Engineer: The target is a caspase family protein from Methanothrix, possibly just one domain: MIKNRYAILIASSTYQDSNLDCLVGPENDVDGLDEILKSLDYGKFSETHVLKNENRYSVLERIDEVFGKVSKDDLVLIYYSGHGKQDGNGKLYLTTKDTKINLLKSTSIPLDIIKIMIEPTFRSYASIS

The starting binder is a nanobody: EVQLVESGGGLVEAGGSLRLSCVASGLTNRLAVMAWFRQVPGQEREFVSHIILIDGTTYYADSVKGRFTISRDNAKNAMYLQMNELKPDDTAVYYCAASAMLFHGAESSSTYLFWGQGTQVTVSS

The two are predicted to dock like this:
């Protein structure tokens, strides 16, 4: 049924933009979850990736890398603790260290991108002119 | 792709019971949380309950706590909502929702990536 178990645990607690308040808790949240997931009670996750106060690029790259190696029968848990921000259309954006609050689409992680990232990926990409 | 299909809605008298089901298909091993929301026309979707799939932890809106029970059958990729002591105020379209990402505190509809088509529950007085 489930062959392998992977986790990506993301904590964003410090921010370059002064309009995003630093948080107490996200780093402890991911450390606590990491410890639990490595225990036998949860089927012993073979890989956990703890990302603390990483920039947008690094977070997306790690997610892409993990999904690039998993099969459809593998379990992948993605966990986020930090500021979530909604735009005027109700879309959720996950902030990272380098998010600018007035440029959410380009400097944060739209939740909707996760739909694309969880789909199976082939290494061959088409060029678009 | 993840698809969610609800069933079990219908008409019930106040004080009665109803059980909703939601069956998930597709990339279900990518799901971290499943939830029930409800919506009355002209209002925003209201959180009802969710279940965290890795450990079975459940959370309930105050308005349904003690009356509603969420549960999951991992073998069938199914989630259930047992609704007891139904009130006319429980009348709504009930939606199954799911996400591939787990958040610290996830009661907002904006944190859910996948949605079913909904099933009507009508509670008569």
């Amino acid at each position: 049924m489930i062959k392998n178990r992977y986790a990506i645990l993301i904590a964003s607690s410090t921010y370059q933009d002064s309009n995003l308040d630093c948080l107490v808790g996200p780093e402890n949240d991911v450390d606590g979850l990491d410890e639990i997931l490595k225990s036998l009670d949860y089927g012993k996750f073979s890989e956990t990736h703890v990302l603390k106060n990483e920039n947008r690029y690094s977070v997306l790259e790690r997610i892409d890398e993990v999904f690039g190696k998993v099969s459809k029968d593998d379990l992948v848990l993605i966990y986020y603790s930090g500021h979530g921000k909604q735009d005027g259309n109700g879309k959720l954006y996950l902030t990272t260290k380098d998010t600018k609050i007035n440029l959410l689409k380009s400097t944060s992680i739209p939740l909707d991108i996760i739909k694309i990232m969880i789909e199976p990926t082939f290494r061959s990409y088409a060029s678009i002119s | 792709e993840v698809q969610l299909v609800e069933s079990g809605g219908g008409l019930v008298e106040a004080g009665g019971s109803l059980r909703l089901s939601c069956v998930a298909s597709g990339l279900t091993n990518r799901l971290a949380v499943m939830a029930w929301f409800r919506q009355v026309p002209g209002q925003e979707r209201e959180f009802v309950s969710h279940i965290i799939l890795i450990d079975g932890t459940t959370y309930y809106a105050d308005s349904v706590k003690g009356r509603f029970t969420i549960s999951r059958d991992n073998a069938k990729n199914a989630m259930y909502l047992q609704m007891n002591e139904l009130k006319p105020d429980d009348t709504a379209v009930y939606y199954c929702a799911a996400s591939a990402m787990l958040f610290h505190g996830a009661e907002s509809s904006s944190t859910y990536l996948f949605w079913g088509q909904g099933t009507q529950v009508t509670v008569s007085s």

How does it sit?

Analyst: With both chains numbered sequentially, without antibody conventions, CDR3 residues 101 to 104 run along the target strand from Leu77 to Tyr80, pairing backbones with it. Binder Leu113 and Phe114 rest on the target helix around Lys115, while CDR1 reaches target Phe67 and Pro120. All structures and binding effects here come from computation, not experiment.

Engineer: What about Leu102Val, Ser108Gly and Ser110Arg? Leu102 lies against target Leu77 and Tyr79, Ser108 has no stable partner, and Ser110 hydrogen-bonds to target Gln86.

Analyst: They are predicted to impair binding severely. No reliable pose emerges, so the cause is unclear.

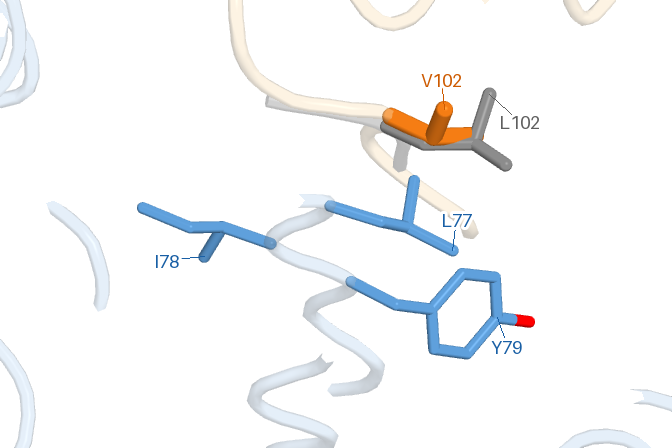
Leu102Val beside target Leu77, Ile78 and Tyr79, with old side chains gray, new ones orange and target residues blue. The close-ups each come from a single predicted structure, whose polar contacts are dashed; the text goes by what most predictions agree on, which may be fewer bonds.

Engineer: And Asp55Lys, Tyr112Met and Leu113Thr? Asp55 grazes target Tyr42, Tyr112 grazes target Leu111, and Leu113 covers target Leu111, Ile114 and Lys115.

Analyst: This candidate is predicted to be highly deleterious, with no dependable placement. Threonine may be too small and polar for that helix face.

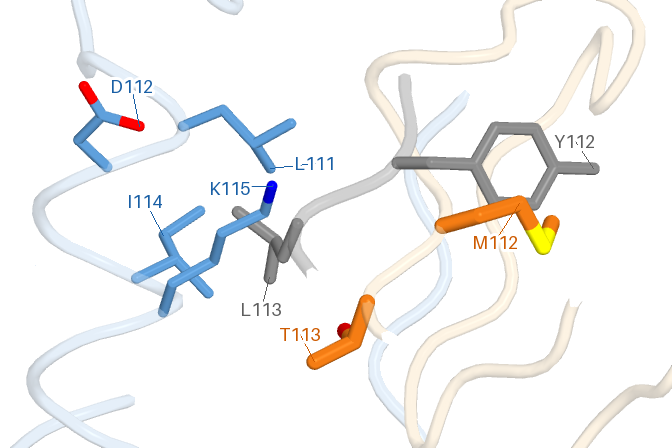
Leu113Thr and Tyr112Met near target Leu111, Ile114 and Lys115.

Engineer: Asp55Asn, Ser110Arg and Phe114Leu? The first two positions meet target Tyr42 and Gln86; Phe114 leans on target Lys115 and Ile118.

Analyst: Together they are predicted to be very damaging. The pose becomes uncertain, and no edit can be singled out.

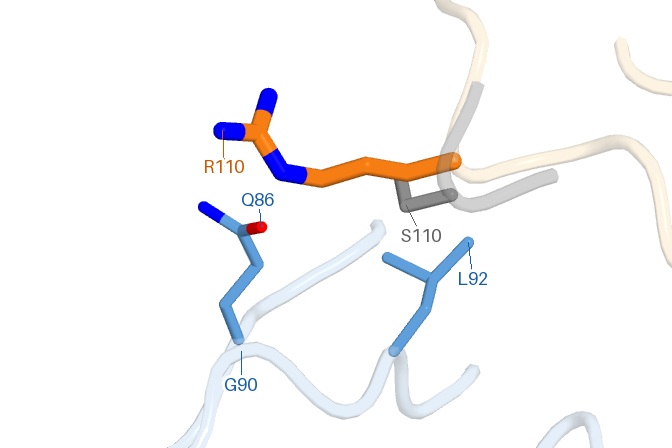
Ser110Arg near target Gln86, Gly90 and Leu92.

Engineer: Ala100Met alone, where alanine touches target Ile118?

Analyst: It is predicted to impair binding greatly. No convincing complex forms, perhaps because methionine has no room there.

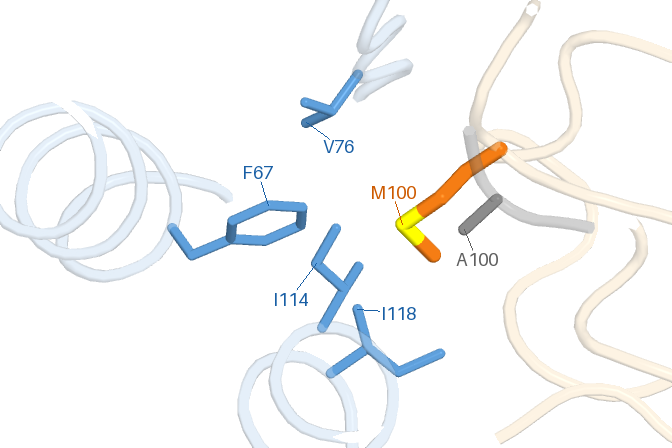
Ala100Met among target Phe67, Val76, Ile114 and Ile118.

Engineer: Met101Val? Methionine contacts target Ile78, Leu94, Leu111 and Ile114.

Analyst: That is predicted to improve binding, and it becomes the template. Valine keeps all but Leu94. Its branched side chain favors strand geometry, which may suit this stretch.

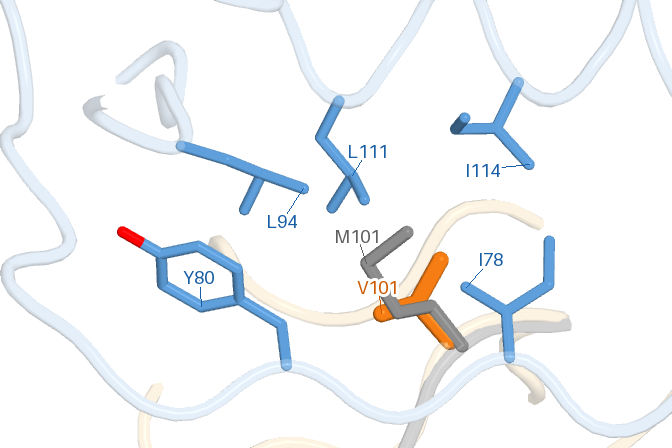
Met101Val among target Ile78, Leu94, Leu111 and Ile114.

Engineer: Next, Asp55Asn, His104Asp and Ser110Ala? In this template, Asp55 has no consistent contact, His104 hydrogen-bonds to target Tyr79 and the Tyr80 backbone, and Ser110 to target Gln86.

Analyst: The set is predicted to be beneficial and is carried forward. Asn55 settles against target Tyr42, and Ala110 stays against Gln86. Asp104 loses histidine's bonds and approaches like-charged target Asp29, so the contacts explain the gain only partly.

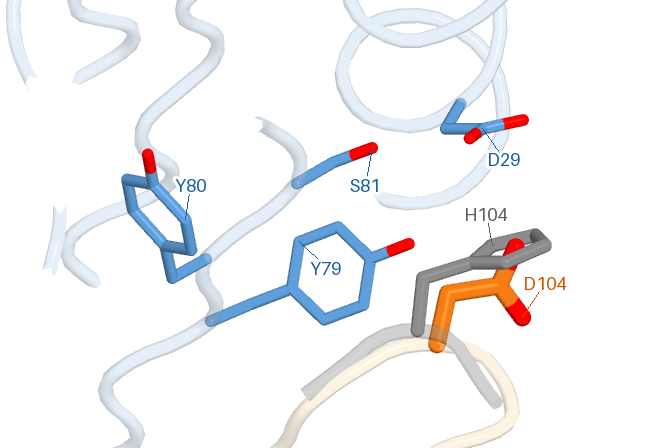
His104Asp near target Asp29, Tyr79 and Tyr80.

Engineer: Arg30Glu, Leu102Arg and Phe114Lys? Arg30 lies on target Phe67, Val76 and Ile118 and bonds to the Ser71 and Asp74 backbone. Leu102 sits on the target strand, Phe114 on the helix.

Analyst: They are predicted to be severely damaging, leaving no trustworthy pose. Reversing one charge and adding others on hydrophobic surfaces probably costs too much.

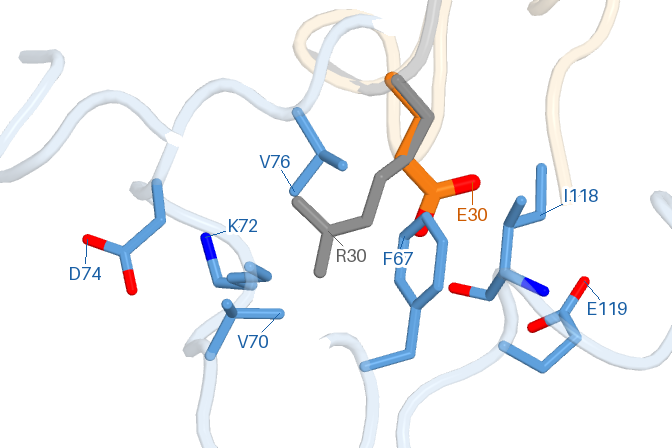
Arg30Glu, overlaid on the earlier pose, near target Phe67, Asp74 and Ile118.

Engineer: Leu27Ser, Val101Ala and Leu102Ile? Leu27 touches target Ile118, Glu119 and Pro120, while Val101 and Leu102 flank the target strand.

Analyst: The combination is predicted to impair binding sharply. Ser27 only brushes target Pro120, Ala101 retains just Ile78, and Ile102 loses Tyr79 and the Tyr80 backbone bond. Thinner packing likely outweighs a new bond from Asp104 to target Ser81.

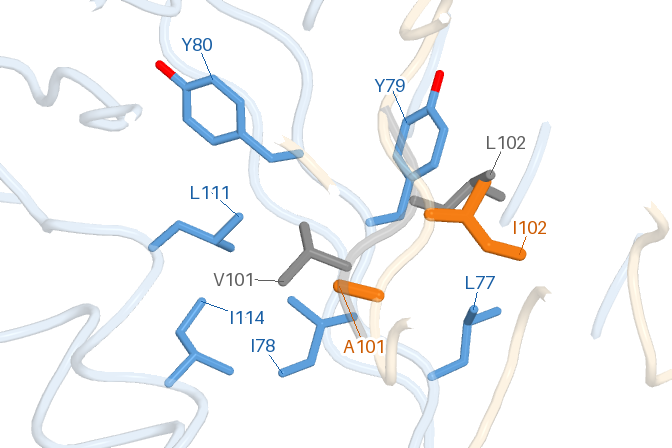
Leu102Ile and Val101Ala along target Leu77 to Tyr80.

Engineer: Ser99Ile, Asp104His and Leu113Phe? Ser99 has no regular partner, Asp104 neighbors target Asp29, and Leu113 sits on the target helix.

Analyst: These are predicted to be strongly deleterious. Phe113 adds target Ile118, Ile99 skims Leu111, and His104 finds no partner. Binder Phe103 loses target Leu94 and Ala110 loses Gln86, suggesting that bulk displaces the loop.

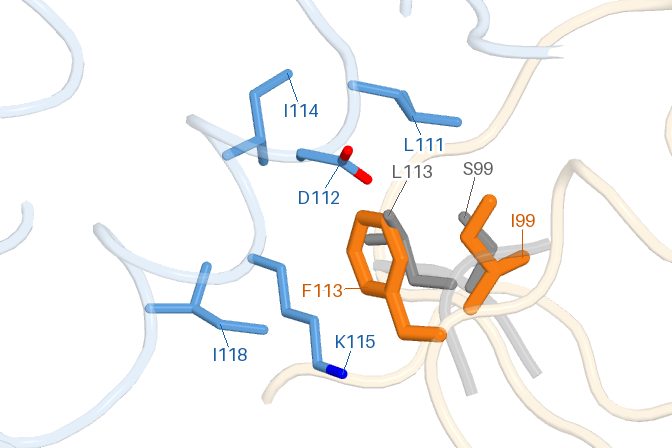
Leu113Phe and Ser99Ile near target Leu111, Lys115 and Ile118.

Engineer: Ser108Gln, where serine just brushes target Gln86?

Analyst: It is predicted to be neutral, so the template stands. Glutamine's contact is equally faint, as expected at an interface edge.

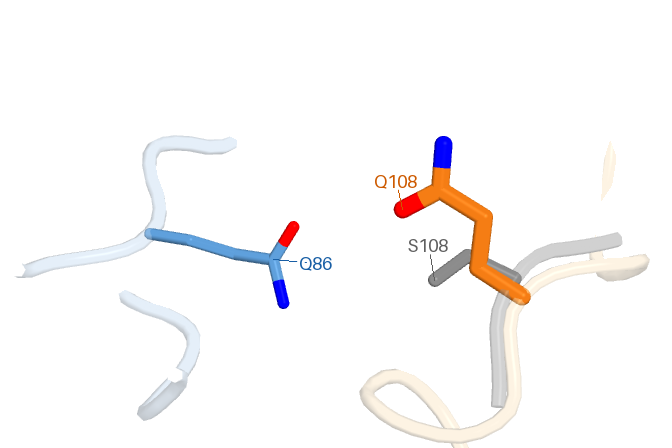
Ser108Gln beside target Gln86.

Engineer: Ile54Phe, Ser108Leu and Leu113Tyr? Ile54 rests on target Tyr42 and Phe45, Ser108 is near Gln86, and Leu113 covers the helix.

Analyst: This candidate is predicted to impair binding markedly. Phe54 shifts to target Leu37 and Leu77, Leu108 has no lasting contact, and Tyr113 loses Ile114 and the bond to Lys115. The rings may fit poorly.

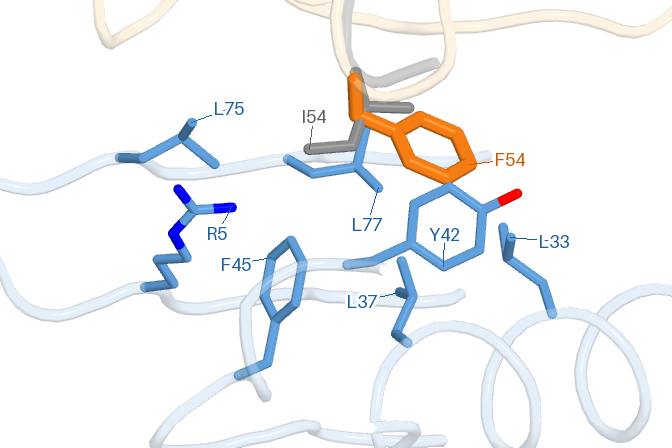
Ile54Phe among target Leu37, Tyr42, Phe45 and Leu77.

Engineer: Tyr112Ser? The tyrosine hardly touches target Leu111.

Analyst: The edit is predicted to be very damaging, with no reliable pose. So slight a contact cannot explain that; tyrosine may support CDR3's own shape.

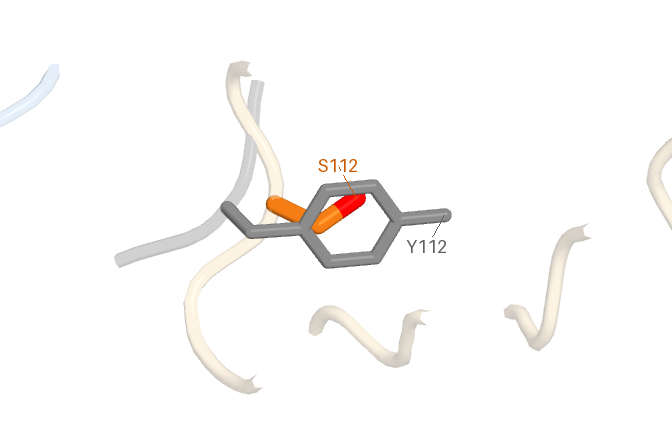
Tyr112Ser, with no target residue close enough to draw.

Engineer: Thr111Asn, where binder threonine meets target Leu92?

Analyst: It is predicted to be tolerated, without displacing the template. Asparagine only skims target Leu92 and Leu111, suggesting that this packing matters little.

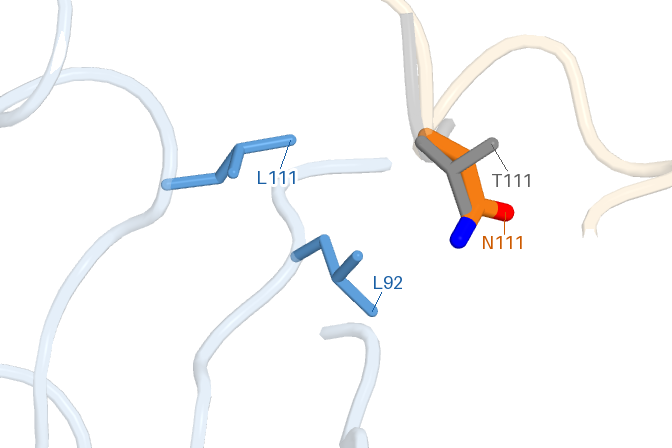
Thr111Asn near target Leu92 and Leu111.

Engineer: Arg30Ser, Leu102Lys and Asp104Asn? Arg30 spans target Phe67 and the nearby loop, Leu102 covers Leu77 and Tyr79, and Asp104 neighbors Asp29.

Analyst: They are predicted to be highly deleterious, and placement is uncertain. Losing arginine's reach and charging a hydrophobic contact plausibly outweigh any relief of repulsion.

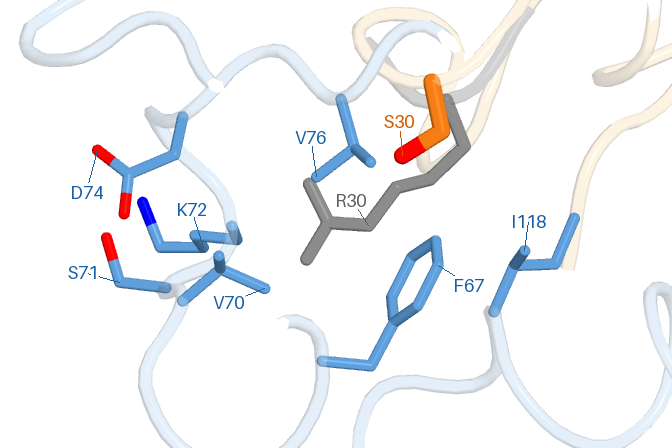
Arg30Ser near target Phe67, Ser71 and Asp74.

Engineer: Leu27Phe, Asp104Thr and Phe114Leu? Leu27 meets target Ile118 to Pro120, Asp104 faces Asp29, and Phe114 touches Lys115 and Ile118.

Analyst: These are predicted to impair binding heavily. Thr104 bonds to target Tyr79, but Phe27 shifts toward Lys72, Leu114 loses Ile118, and binder Leu113 loses Ile114 and its Lys115 bond. The hold on the helix probably loosens.

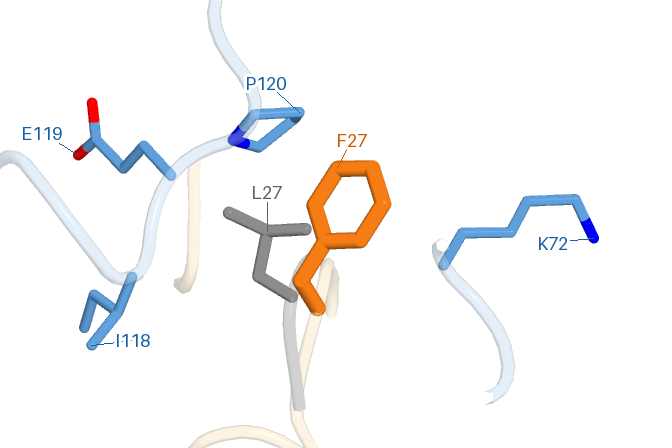
Leu27Phe near target Lys72, Ile118 and Pro120.

Engineer: Leu27Ala, Leu102Phe and Asp104Arg? The old residues sit by target Ile118 to Pro120, Leu77 and Tyr79, and Asp29, respectively.

Analyst: The set is predicted to be strongly damaging. Arg104 forms a salt bridge with target Asp29, but Ala27 keeps only Pro120, Phe102 loses Leu77, and binder Asn29 loses its backbone pairing with target Val76. The bridge apparently cannot compensate.

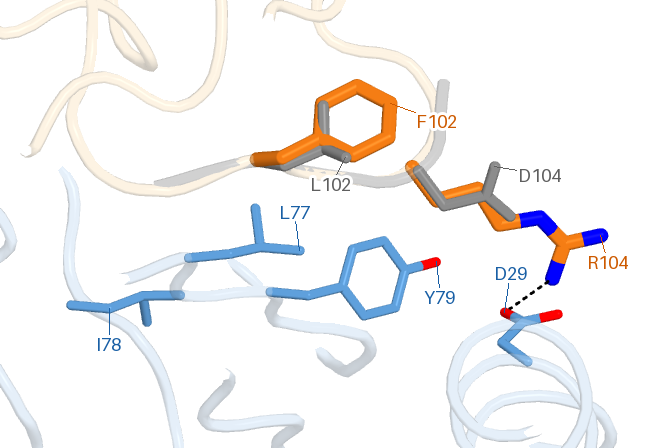
Leu102Phe and Asp104Arg near target Asp29, Leu77 and Tyr79.

Engineer: Arg30Gln, Ile54Ala and Asn55Met? Arg30 bridges target Phe67 and the loop backbone, Ile54 touches Tyr42 and Phe45, and Asn55 touches Tyr42.

Analyst: This is predicted to impair binding, though less drastically. Gln30 keeps only target Phe67. Ala54 retains Phe45 and gains a backbone bond to Arg5, while Met55 moves to Leu33 and Leu37. These may partly offset arginine's lost bonds.

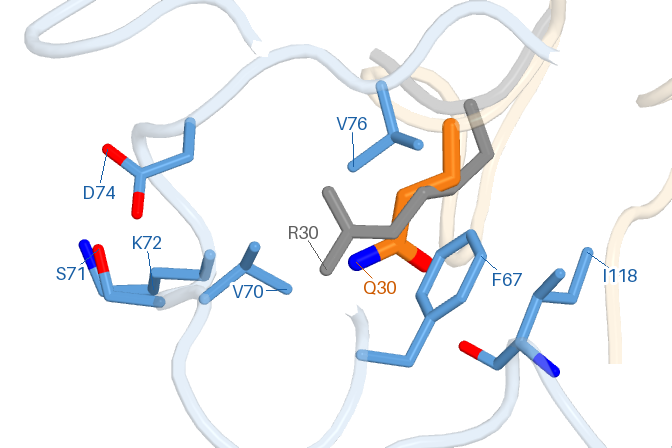
Arg30Gln near target Phe67, Ser71 and Asp74.

Engineer: Ser99Ala, Gly105Asp and Ala106Leu? None of those residues contacts the target consistently.

Analyst: Together they are predicted to be advantageous, and become the template. The replacements make no steady contact either. Binder Asn29 gains target Asp74, while Ala100 loses Ile118. The contacts leave the gain unexplained, though CDR3's conformation may be involved.

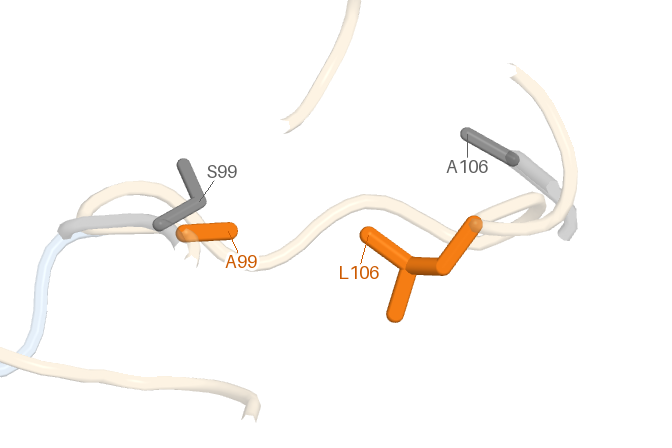
Ser99Ala and Ala106Leu, with no target residue close enough to draw.

Engineer: Which design is best overall?

Analyst: That one, predicted to bind far better than the start. It carries Asp55Asn, Ser99Ala, Met101Val, His104Asp, Gly105Asp, Ala106Leu and Ser110Ala: EVQLVESGGGLVEAGGSLRLSCVASGLTNRLAVMAWFRQVPGQEREFVSHIILINGTTYYADSVKGRFTISRDNAKNAMYLQMNELKPDDTAVYYCAAAAVLFDDLESSATYLFWGQGTQVTVSS

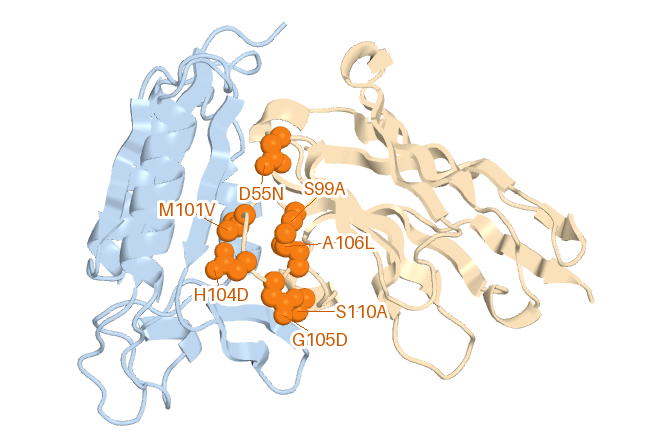
The final complex, target pale blue and binder pale orange, with changed side chains as orange spheres.

Engineer: What does this target want from a binder?

Analyst: The predictions favor a hydrophobic CDR3 paired with the target backbone at Ile78 and Tyr80: valine at binder position 101, leucine at 102, and Phe103 against target Tyr80, Leu92, Leu94 and Leu111. Binder Leu113 and Phe114 cover the helix, and Arg30 combines packing with backbone hydrogen bonds. Leu27 and Ile54 add hydrophobic contacts at the flanks, while positions 108 and 111 accept the polar replacements tried singly.

They disfavor methionine at binder position 100 and serine at 112. From combined edits, and so less certainly, they also discourage replacing Arg30, putting charge at 102, swapping Leu113 for a ring, or giving up packing for a salt bridge.